Scientist: The target is late control gene D protein (GPD): MKLARYDFTVVRGNNRPITFRFKTGAVGAAEPLDLSGGEIVLTLVSRLGLLRKSTGDADGLTVIPSAGALTWQPTLAESRAIPEGRLSTYEIEWRRPDGSQFTLLRGAITGVGGLADD

The starting design is an 88-residue minibinder: SEELERALEEAGRRYNRTLQELQAKIDALKRELRRAKRQGPSAERDAEIRRLRARMEQYRQEIQQKAPSPIIVILLNPGDGRPRIYME

A model of the two together, with the target as the first chain:
């Protein structure tokens, strides 16, 4: 099984949400992955530092477990902290109640949007 | 269906390409801005700097208009073991 990788874009100075819908099953018959239990953690790393968000902290990362849906709502400050260009990486981890940990998705983040948030 | 999923994958690639192209225009304007700032002070230099910043802002606004709240779908373990990822 190959680890899922997806590179995406964050518009700097923009706090619109980014939603991930996780599914499992056959192509054409896939169902939402039930994300119940534990904690989902988004970790973003760039030269400017580390940002960590958790579904346990009510800090802009939320989950709808039965829909397999995870939504990140960056703050304006968080979006501005992502450097322009393909200079950031991220992981989304599911930390289960039994202590096991599963990487759901990883990839690069490209910051876009230029000088407008000066 | 598989056909819908393939269409959504292609649409997601076009969307990402569009954002990258707009960012490339901003990057080119940043290079022009750096060159203009190296000139000696003058009203012409200052007008050029203002014009370049206004053009960059226009592209930034276009990025914001074309980048709504993305929804990324990840099928983690289909029958062939290769994840499928697309944007709705």
């Amino acid at each position: 099984m190959k680890l899922a990788r997806y590179d995406f874009t964050v518009v700097r100075g923009n706090n619109r949400p980014i939603t991930f819908r996780f599914k499992t099953g056959a192509v054409g018959a896939a169902e939402p992955l039930d994300l119940s239990g534990g904690e989902i953690v988004l970790t973003l790393v760039s030269r400017l530092g580390l940002l960590r968000k958790s579904t346990g902290d009510a800090d802009g990362l939320t989950v709808i477990p039965s829909a397999g849906a995870l939504t990140w709502q960056p703050t304006l400050a968080e979006s501005r902290a992502i450097p322009e260009g393909r200079l950031s990486t991220y992981e989304i981890e599911w930390r289960r109640p039994d202590g096991s940990q599963f990487t759901l998705l990883r990839g690069a983040i490209t910051g876009v949007g230029g000088l407008a948030d000066d | 269906s598989e056909e819908l999923e393939r269409a959504l994958e292609e649409a997601g690639r076009r969307y990402n390409r569009t954002l990258q192209e707009l960012q490339a225009k901003i990057d080119a304007l940043k290079r022009e801005l750096r060159r203009a700032k190296r000139q000696g002070p003058s009203a012409e230099r200052d007008a050029e700097i203002r014009r370049l910043r206004a053009r960059m802002e226009q592209y930034r606004q276009e990025i914001q208009q074309k980048a709504p709240s993305p929804i990324i779908v990840i099928l983690l373990n289909p029958g062939d073991g290769r994840p499928r990822i697309y944007m709705e």

Where does it sit?

Colleague: The binder's first strand pairs with the target backbone from Thr19 to Lys23, its side chains meeting target Ile18, Phe20 and Phe22. Its helices cover target Thr9, Val11, Glu84 and the stretch around Gly113, while its second strand and the preceding loop lie by the target's N-terminus. These structures, and every effect on binding we discuss, are computed predictions rather than measurements.

Scientist: Call the best design so far the reference. What does the first round's substitution, Arg60→Leu in the binder's second helix, do?

Colleague: Predicted binding is unchanged, so arginine stays. It only grazes target Arg12 and Gly113, whereas leucine rests against target Gly113 and Leu115, but that closer fit brings no clear benefit.

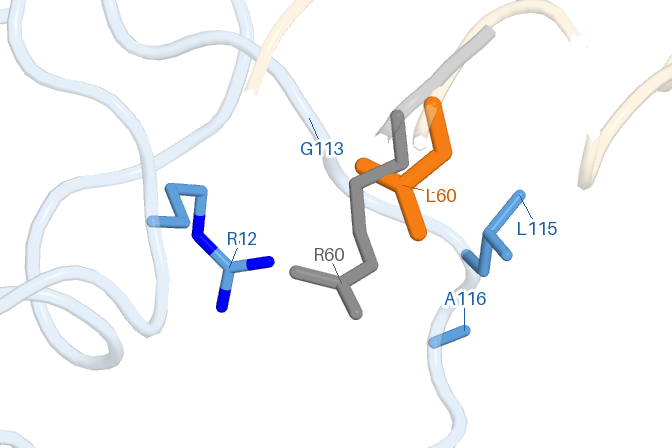
Arg60→Leu near target Arg12, Gly113 and Leu115, with the old side chain gray, the new one orange and target residues blue. Each close-up shows one of several predicted models, with close polar atoms joined by dashes; the text follows the consensus of the predictions, so the two can differ.

Scientist: And Leu75→Ala, in the first strand?

Colleague: Predicted binding is improved, making this the reference. Leucine lies against target Lys23, Thr24, Val27 and Ala30; alanine just brushes Lys23. Elsewhere, binder Gln20 gains a hydrogen bond to target Thr9, and binder Ile63 reaches target Gly113. Removing bulk may let the rest of the binder settle better.

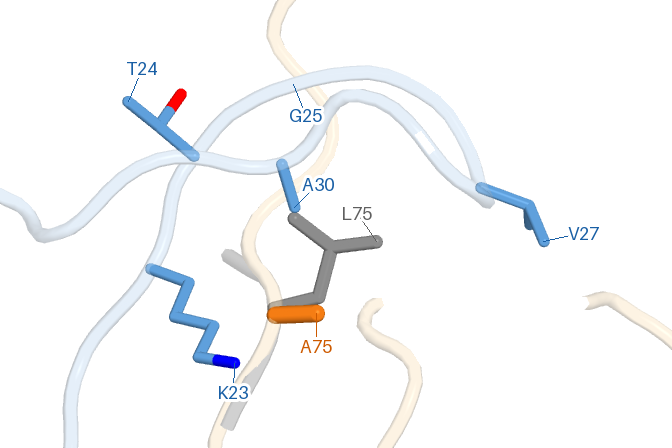
Leu75→Ala beside target Lys23, Thr24, Val27 and Ala30.

Scientist: What about Arg60→Met?

Colleague: That is expected to be a weaker binder. In the new reference, arginine contacts target Gly113 and Leu115. Methionine trades Leu115 for target Gly114, and the contacts just gained by binder Gln20 and Ile63 disappear, which may account for the decline.

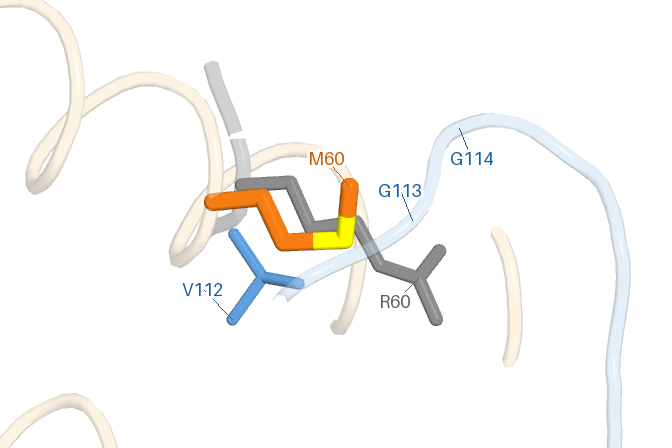
Arg60→Met near target Val112, Gly113 and Gly114, with the old binder overlaid on the new pose.

Scientist: And Arg60→Pro?

Colleague: Predicted binding is reduced. Proline gives up target Gly113 and Leu115 and only skims target Val11 and Asn14, while binder Asn16 and Gln20 lose their hydrogen bonds to the target. Lacking a backbone amide hydrogen, proline may distort this helix.

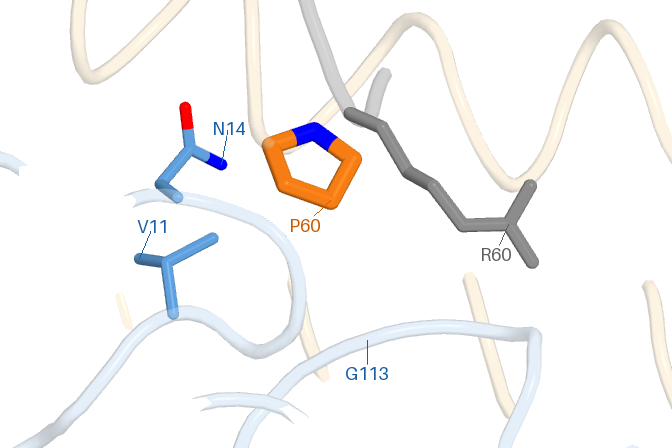
Arg60→Pro near target Val11, Asn14 and Gly113, with the old binder overlaid on the new pose.

Scientist: How does Ile63→Trp fare, a turn along that helix?

Colleague: It reduces predicted binding. Isoleucine fits against target Val11, Val112 and Gly113, and tryptophan keeps only Val11. Binder Asn16 and Gln20 again lose their hydrogen bonds, suggesting that the large ring disturbs how the helices sit.

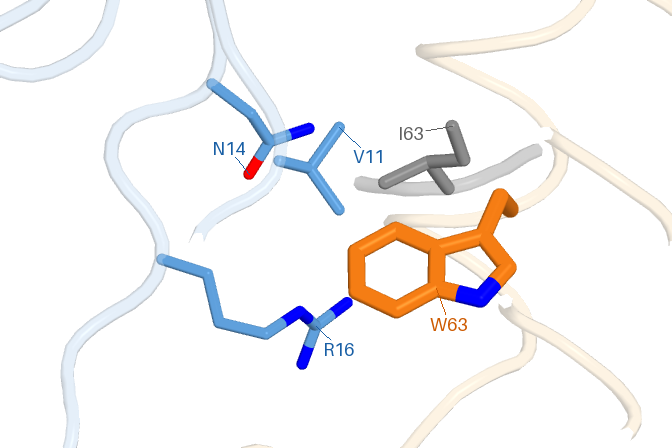
Ile63→Trp near target Val11, Asn14 and Arg16, with the old binder overlaid on the new pose.

Scientist: What comes of Lys37→Ser in the first helix with Ile71→Leu in the first strand?

Colleague: Predicted binding is greatly reduced. Neither residue at position 37 touches the target steadily, and leucine keeps isoleucine's contacts with target Thr19 and Arg21. The binder loop after the strand loses contacts with target Gly25 and Lys2, but this round cannot assign blame to either substitution.

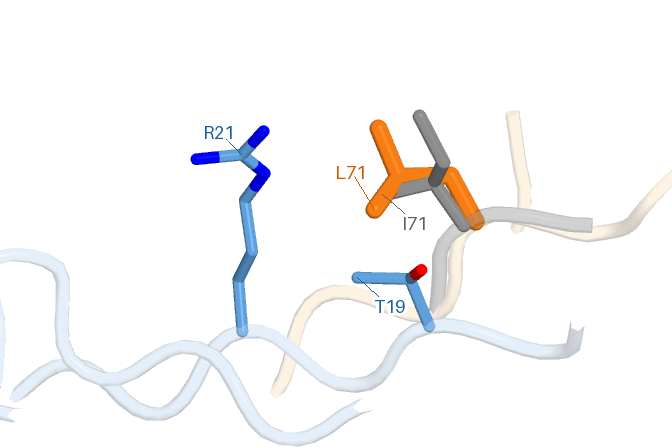
Ile71→Leu beside target Thr19 and Arg21.

Scientist: And Met56→Lys, in the second helix?

Colleague: This is expected to be a stronger binder and becomes the reference. Methionine has no stable target contact at this stage. Lysine forms a hydrogen bond to the backbone of target Leu115 and a salt bridge with target Asp117, and binder Lys30 and Leu33 also meet the target's acidic tail. A long, positively charged side chain plausibly helps draw that tail in.

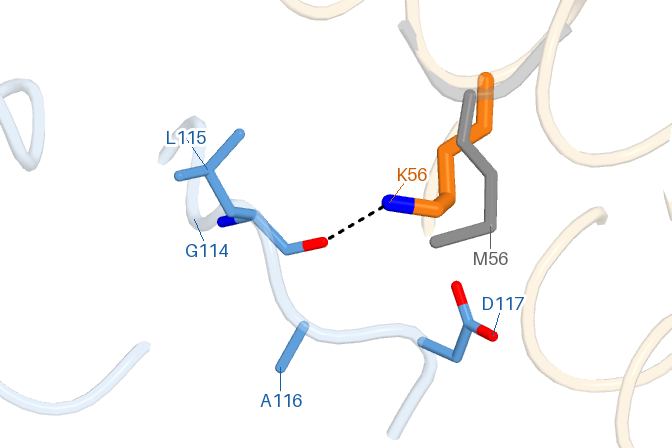
Met56→Lys near target Leu115 and Asp117.

Scientist: What does Pro83→Gln do, in the loop before the second strand?

Colleague: It leaves predicted binding unchanged and is not kept. Proline rests on target Lys2 and Ala4. Glutamine keeps Ala4 and hydrogen-bonds to the backbone of target Lys2 and Leu3. Such bonds may do little more than replace bonds to water.

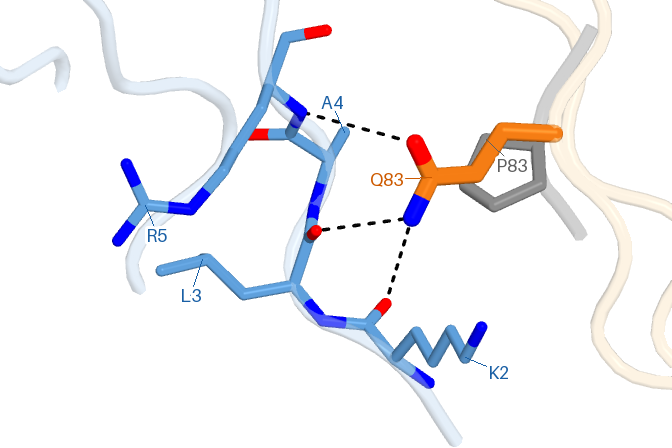
Pro83→Gln beside target Lys2, Leu3 and Ala4.

Scientist: And Ile71→Leu on its own?

Colleague: Predicted binding is sharply reduced. Isoleucine lies on target Thr19 and Arg21; here leucine meets target Phe8 and Ile18 and pairs with the backbone of target Pro17 and Thr19, suggesting a slipped strand. The earlier leucine kept its contacts, so slippage cannot be the general explanation. Losing isoleucine's strand-favoring branch at the beta carbon could fit both rounds.

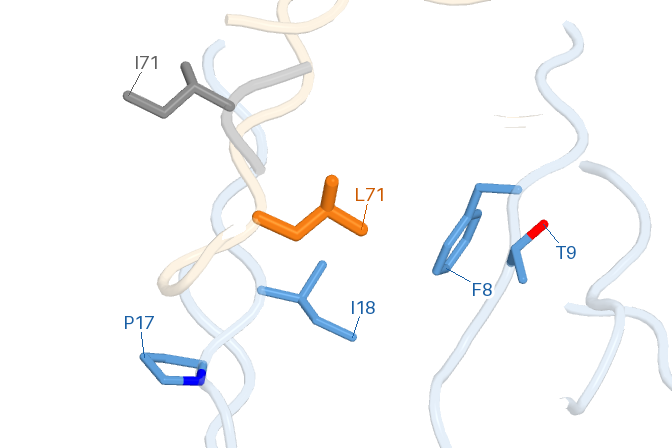
Ile71→Leu near target Phe8, Pro17 and Ile18, with the old binder overlaid on the new pose.

Scientist: How about Ile71→Met with Asn77→Asp, in the loop after the strand?

Colleague: A much weaker binder is expected. Methionine retains the contacts with target Thr19 and Arg21, while binder position 77 goes from grazing target Met1 to grazing target Gly25 through Val27. The contacts explain little. Methionine also lacks a beta branch, although the aspartate could contribute.

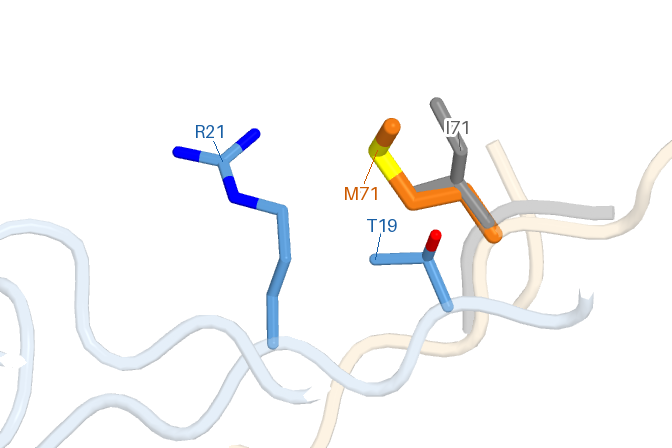
Ile71→Met beside target Thr19 and Arg21.

Scientist: What about Asn16→Gln in the first helix, together with Lys56→Met?

Colleague: Predicted binding is greatly reduced. Asparagine hydrogen-bonds to target Tyr6 and Thr9; the longer glutamine still bonds to Thr9 but exchanges Tyr6 for contact with target Phe8. Methionine loses lysine's bonds to target Leu115 and Asp117. Undoing that earlier gain probably matters, but the substitutions are not separated here.

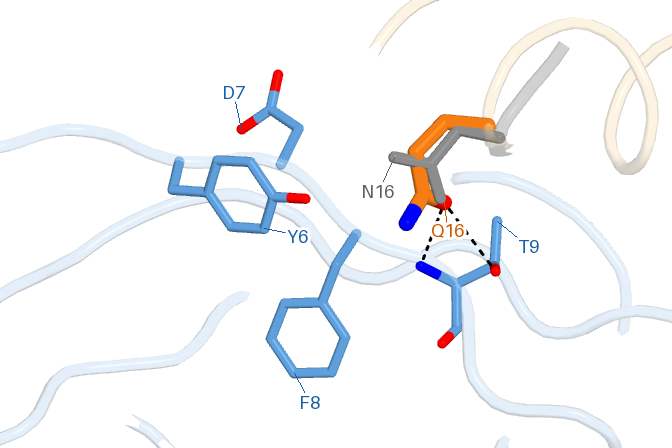
Asn16→Gln near target Tyr6, Phe8 and Thr9.

Scientist: And Ile74→Val in the first strand, with Glu88→Trp at the C-terminus?

Colleague: Together they reduce predicted binding. Valine preserves the backbone pairing and the contacts with target Phe22 and Leu105, but no longer reaches target Phe20. Glutamate lightly touches target Arg21, whereas tryptophan finds no lasting partner. A less well filled hydrophobic patch is one possible cause, though either change could be responsible.

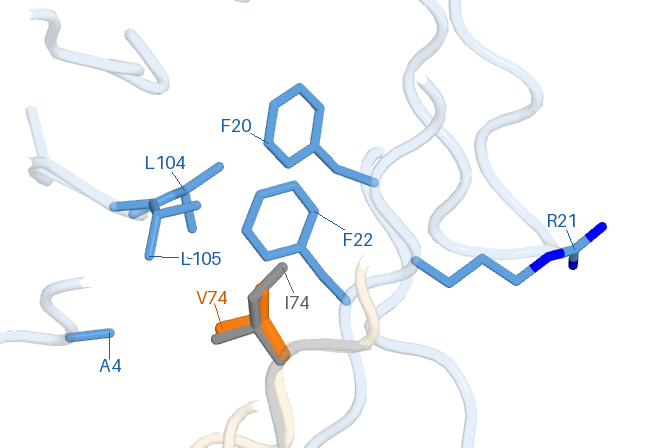
Ile74→Val among target Phe20, Phe22 and Leu105.

Scientist: What follows from Gln23→Ile in the first helix and Pro70→Val at the start of the first strand?

Colleague: Predicted binding is much reduced, and the pose shifts. Isoleucine still touches target Val112 but cannot make glutamine's hydrogen bonds to target Glu84 and the Gly113 backbone. Valine loosens proline's contact with target Ile18 and loses its backbone bond to target Thr19. Both helix and strand lose anchors, so neither substitution can be singled out.

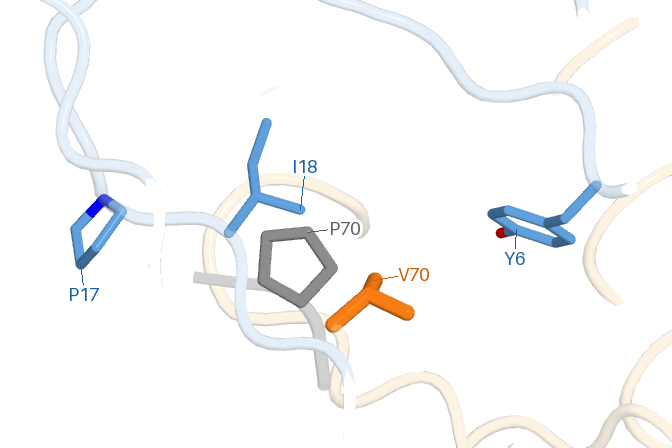
Pro70→Val near target Tyr6, Pro17 and Ile18.

Scientist: And Ser69→Lys, in the loop just before that strand?

Colleague: It is expected to be a weaker binder. Both residues touch target Pro17, so the local contacts offer no clear reason. Binder Asn16 loses its hydrogen bond to target Thr9, and a positive charge near target Arg16 might also be unfavorable.

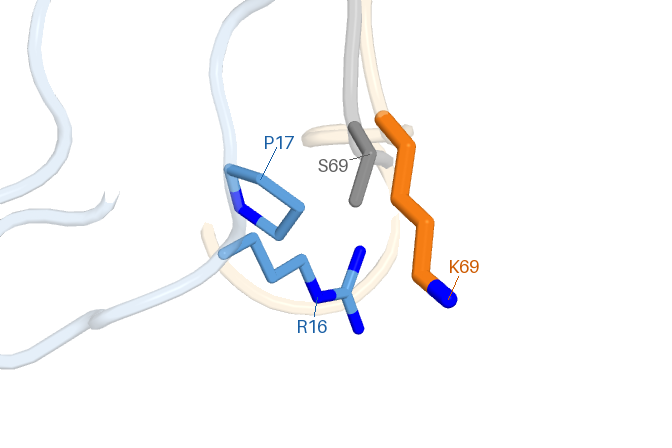
Ser69→Lys beside target Arg16 and Pro17.

Scientist: What does Gly81→Gln do, between the strands?

Colleague: Predicted binding is essentially unchanged, and glycine stays. Either residue makes only glancing contact with target Lys2, so the added side chain seems to have little to engage.

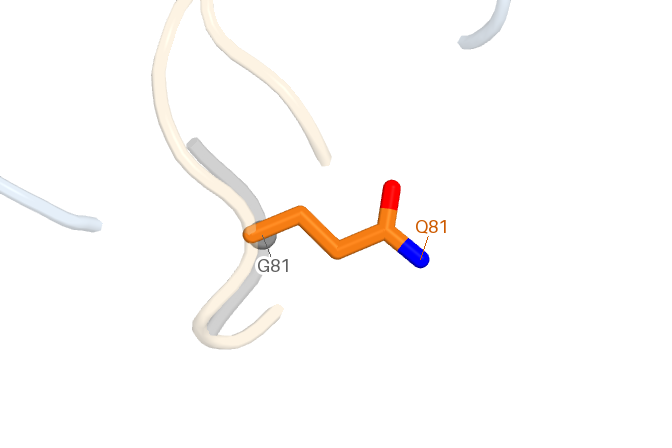
Gly81→Gln, with no target residue close enough to be drawn.

Scientist: How about Pro70→Leu and Leu76→Phe, at opposite ends of the first strand?

Colleague: Predicted binding is improved, and both enter the reference. Leu70 keeps proline's contacts with target Ile18 and Thr19, reaches target Phe8, and adds a backbone hydrogen bond to target Pro17, plausibly through the amide hydrogen that proline lacks. At position 76, leucine's side chain meets only target Met1, while phenylalanine also reaches target Ala4, Phe22, Thr24 and Leu33 with the backbone pairing intact. Both ends appear to fill hydrophobic space better, but their separate contributions are unknown.

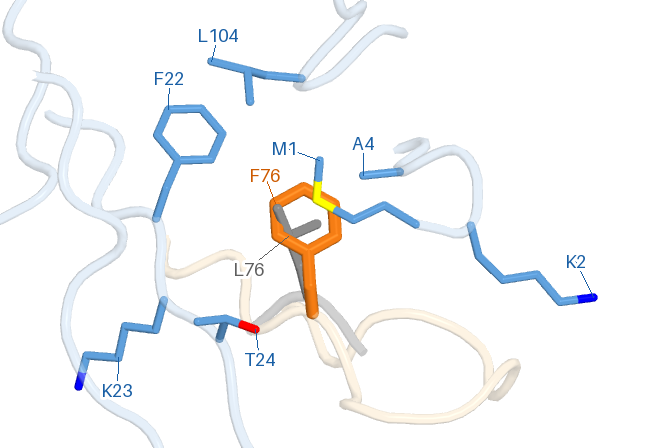
Leu76→Phe among target Met1, Ala4, Phe22 and Thr24.

Scientist: And Ser1→Tyr at the N-terminus, with Arg84→Ser in the second strand?

Colleague: That pair is expected to give a far weaker binder. Position 1 only brushes target Val27 either way. Arginine lies along Val27 and hydrogen-bonds to the backbone of target Gly25; serine loses the bond and scarcely reaches Val27. Binder Phe76 also loses target Phe22, and binder Tyr15 loses target Thr9. The shorter side chain at 84 is a likely contributor, though it is not isolated.

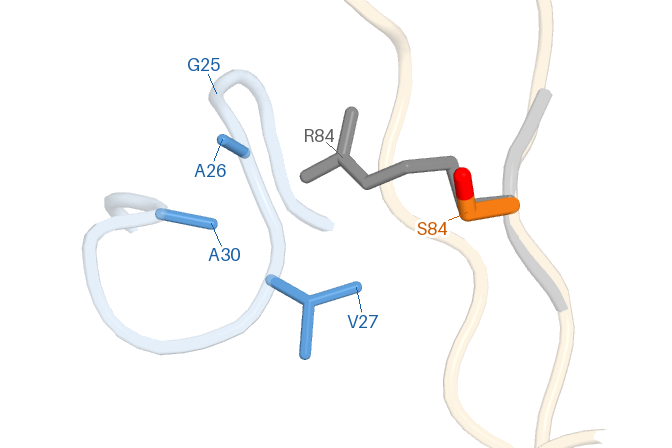
Arg84→Ser near target Gly25, Ala26 and Val27.

Scientist: What about Arg84→Gln alone?

Colleague: Predicted binding is reduced. Like serine, glutamine loses the bond to target Gly25 and most of the contact with target Val27, and binder Phe76 comes away from target Phe22 and Thr24. Arginine's reach may help hold this target loop around the phenylalanine.

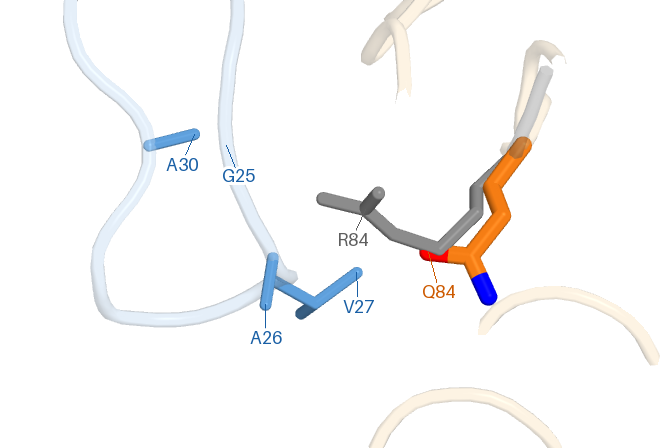
Arg84→Gln near target Gly25, Ala26 and Val27.

Scientist: Which design is best overall?

Colleague: The one carrying Met56→Lys, Pro70→Leu, Leu75→Ala and Leu76→Phe. It has a confidently modelled interface and is expected to be a much stronger binder than the start: SEELERALEEAGRRYNRTLQELQAKIDALKRELRRAKRQGPSAERDAEIRRLRARKEQYRQEIQQKAPSLIIVIAFNPGDGRPRIYME

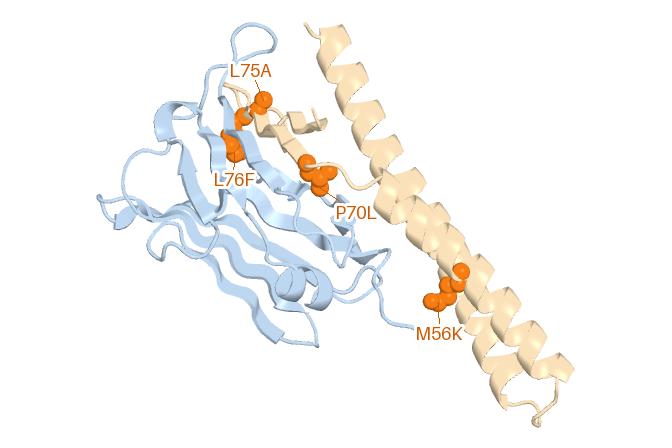
The final complex, with the target pale blue, the binder pale orange and side chains that differ from the start as orange spheres.

Scientist: So what does this target want from a binder?

Colleague: The predictions favor a strand paired along target Pro17 to Gly25, with binder Leu70, Ile72, Ile74 and Phe76 covering the hydrophobic surface around target Phe8, Phe20 and Phe22. On the strand's other face they favor beta-branched isoleucine at 71 and small alanine at 75, with binder Arg84 reaching the adjacent target loop.

In the helices, the favored design keeps polar Asn16, Gln20 and Gln23 for hydrogen bonds, compact hydrophobic Ile63, and Arg60. Positive charge toward the target's acidic tail also appears helpful, although binder Lys56 has no steady contact in the final model, where binder Lys30 forms the salt bridges to target Glu84 and Asp118.

The predictions argue against proline or methionine at binder position 60, tryptophan at 63, lysine at 69, leucine at 71 and a shorter side chain at 84. Shortening Ile74 or removing Gln23's polar group is also suspect, though each appears only alongside another substitution. Glutamine at loop position 81 or 83 brings no predicted gain.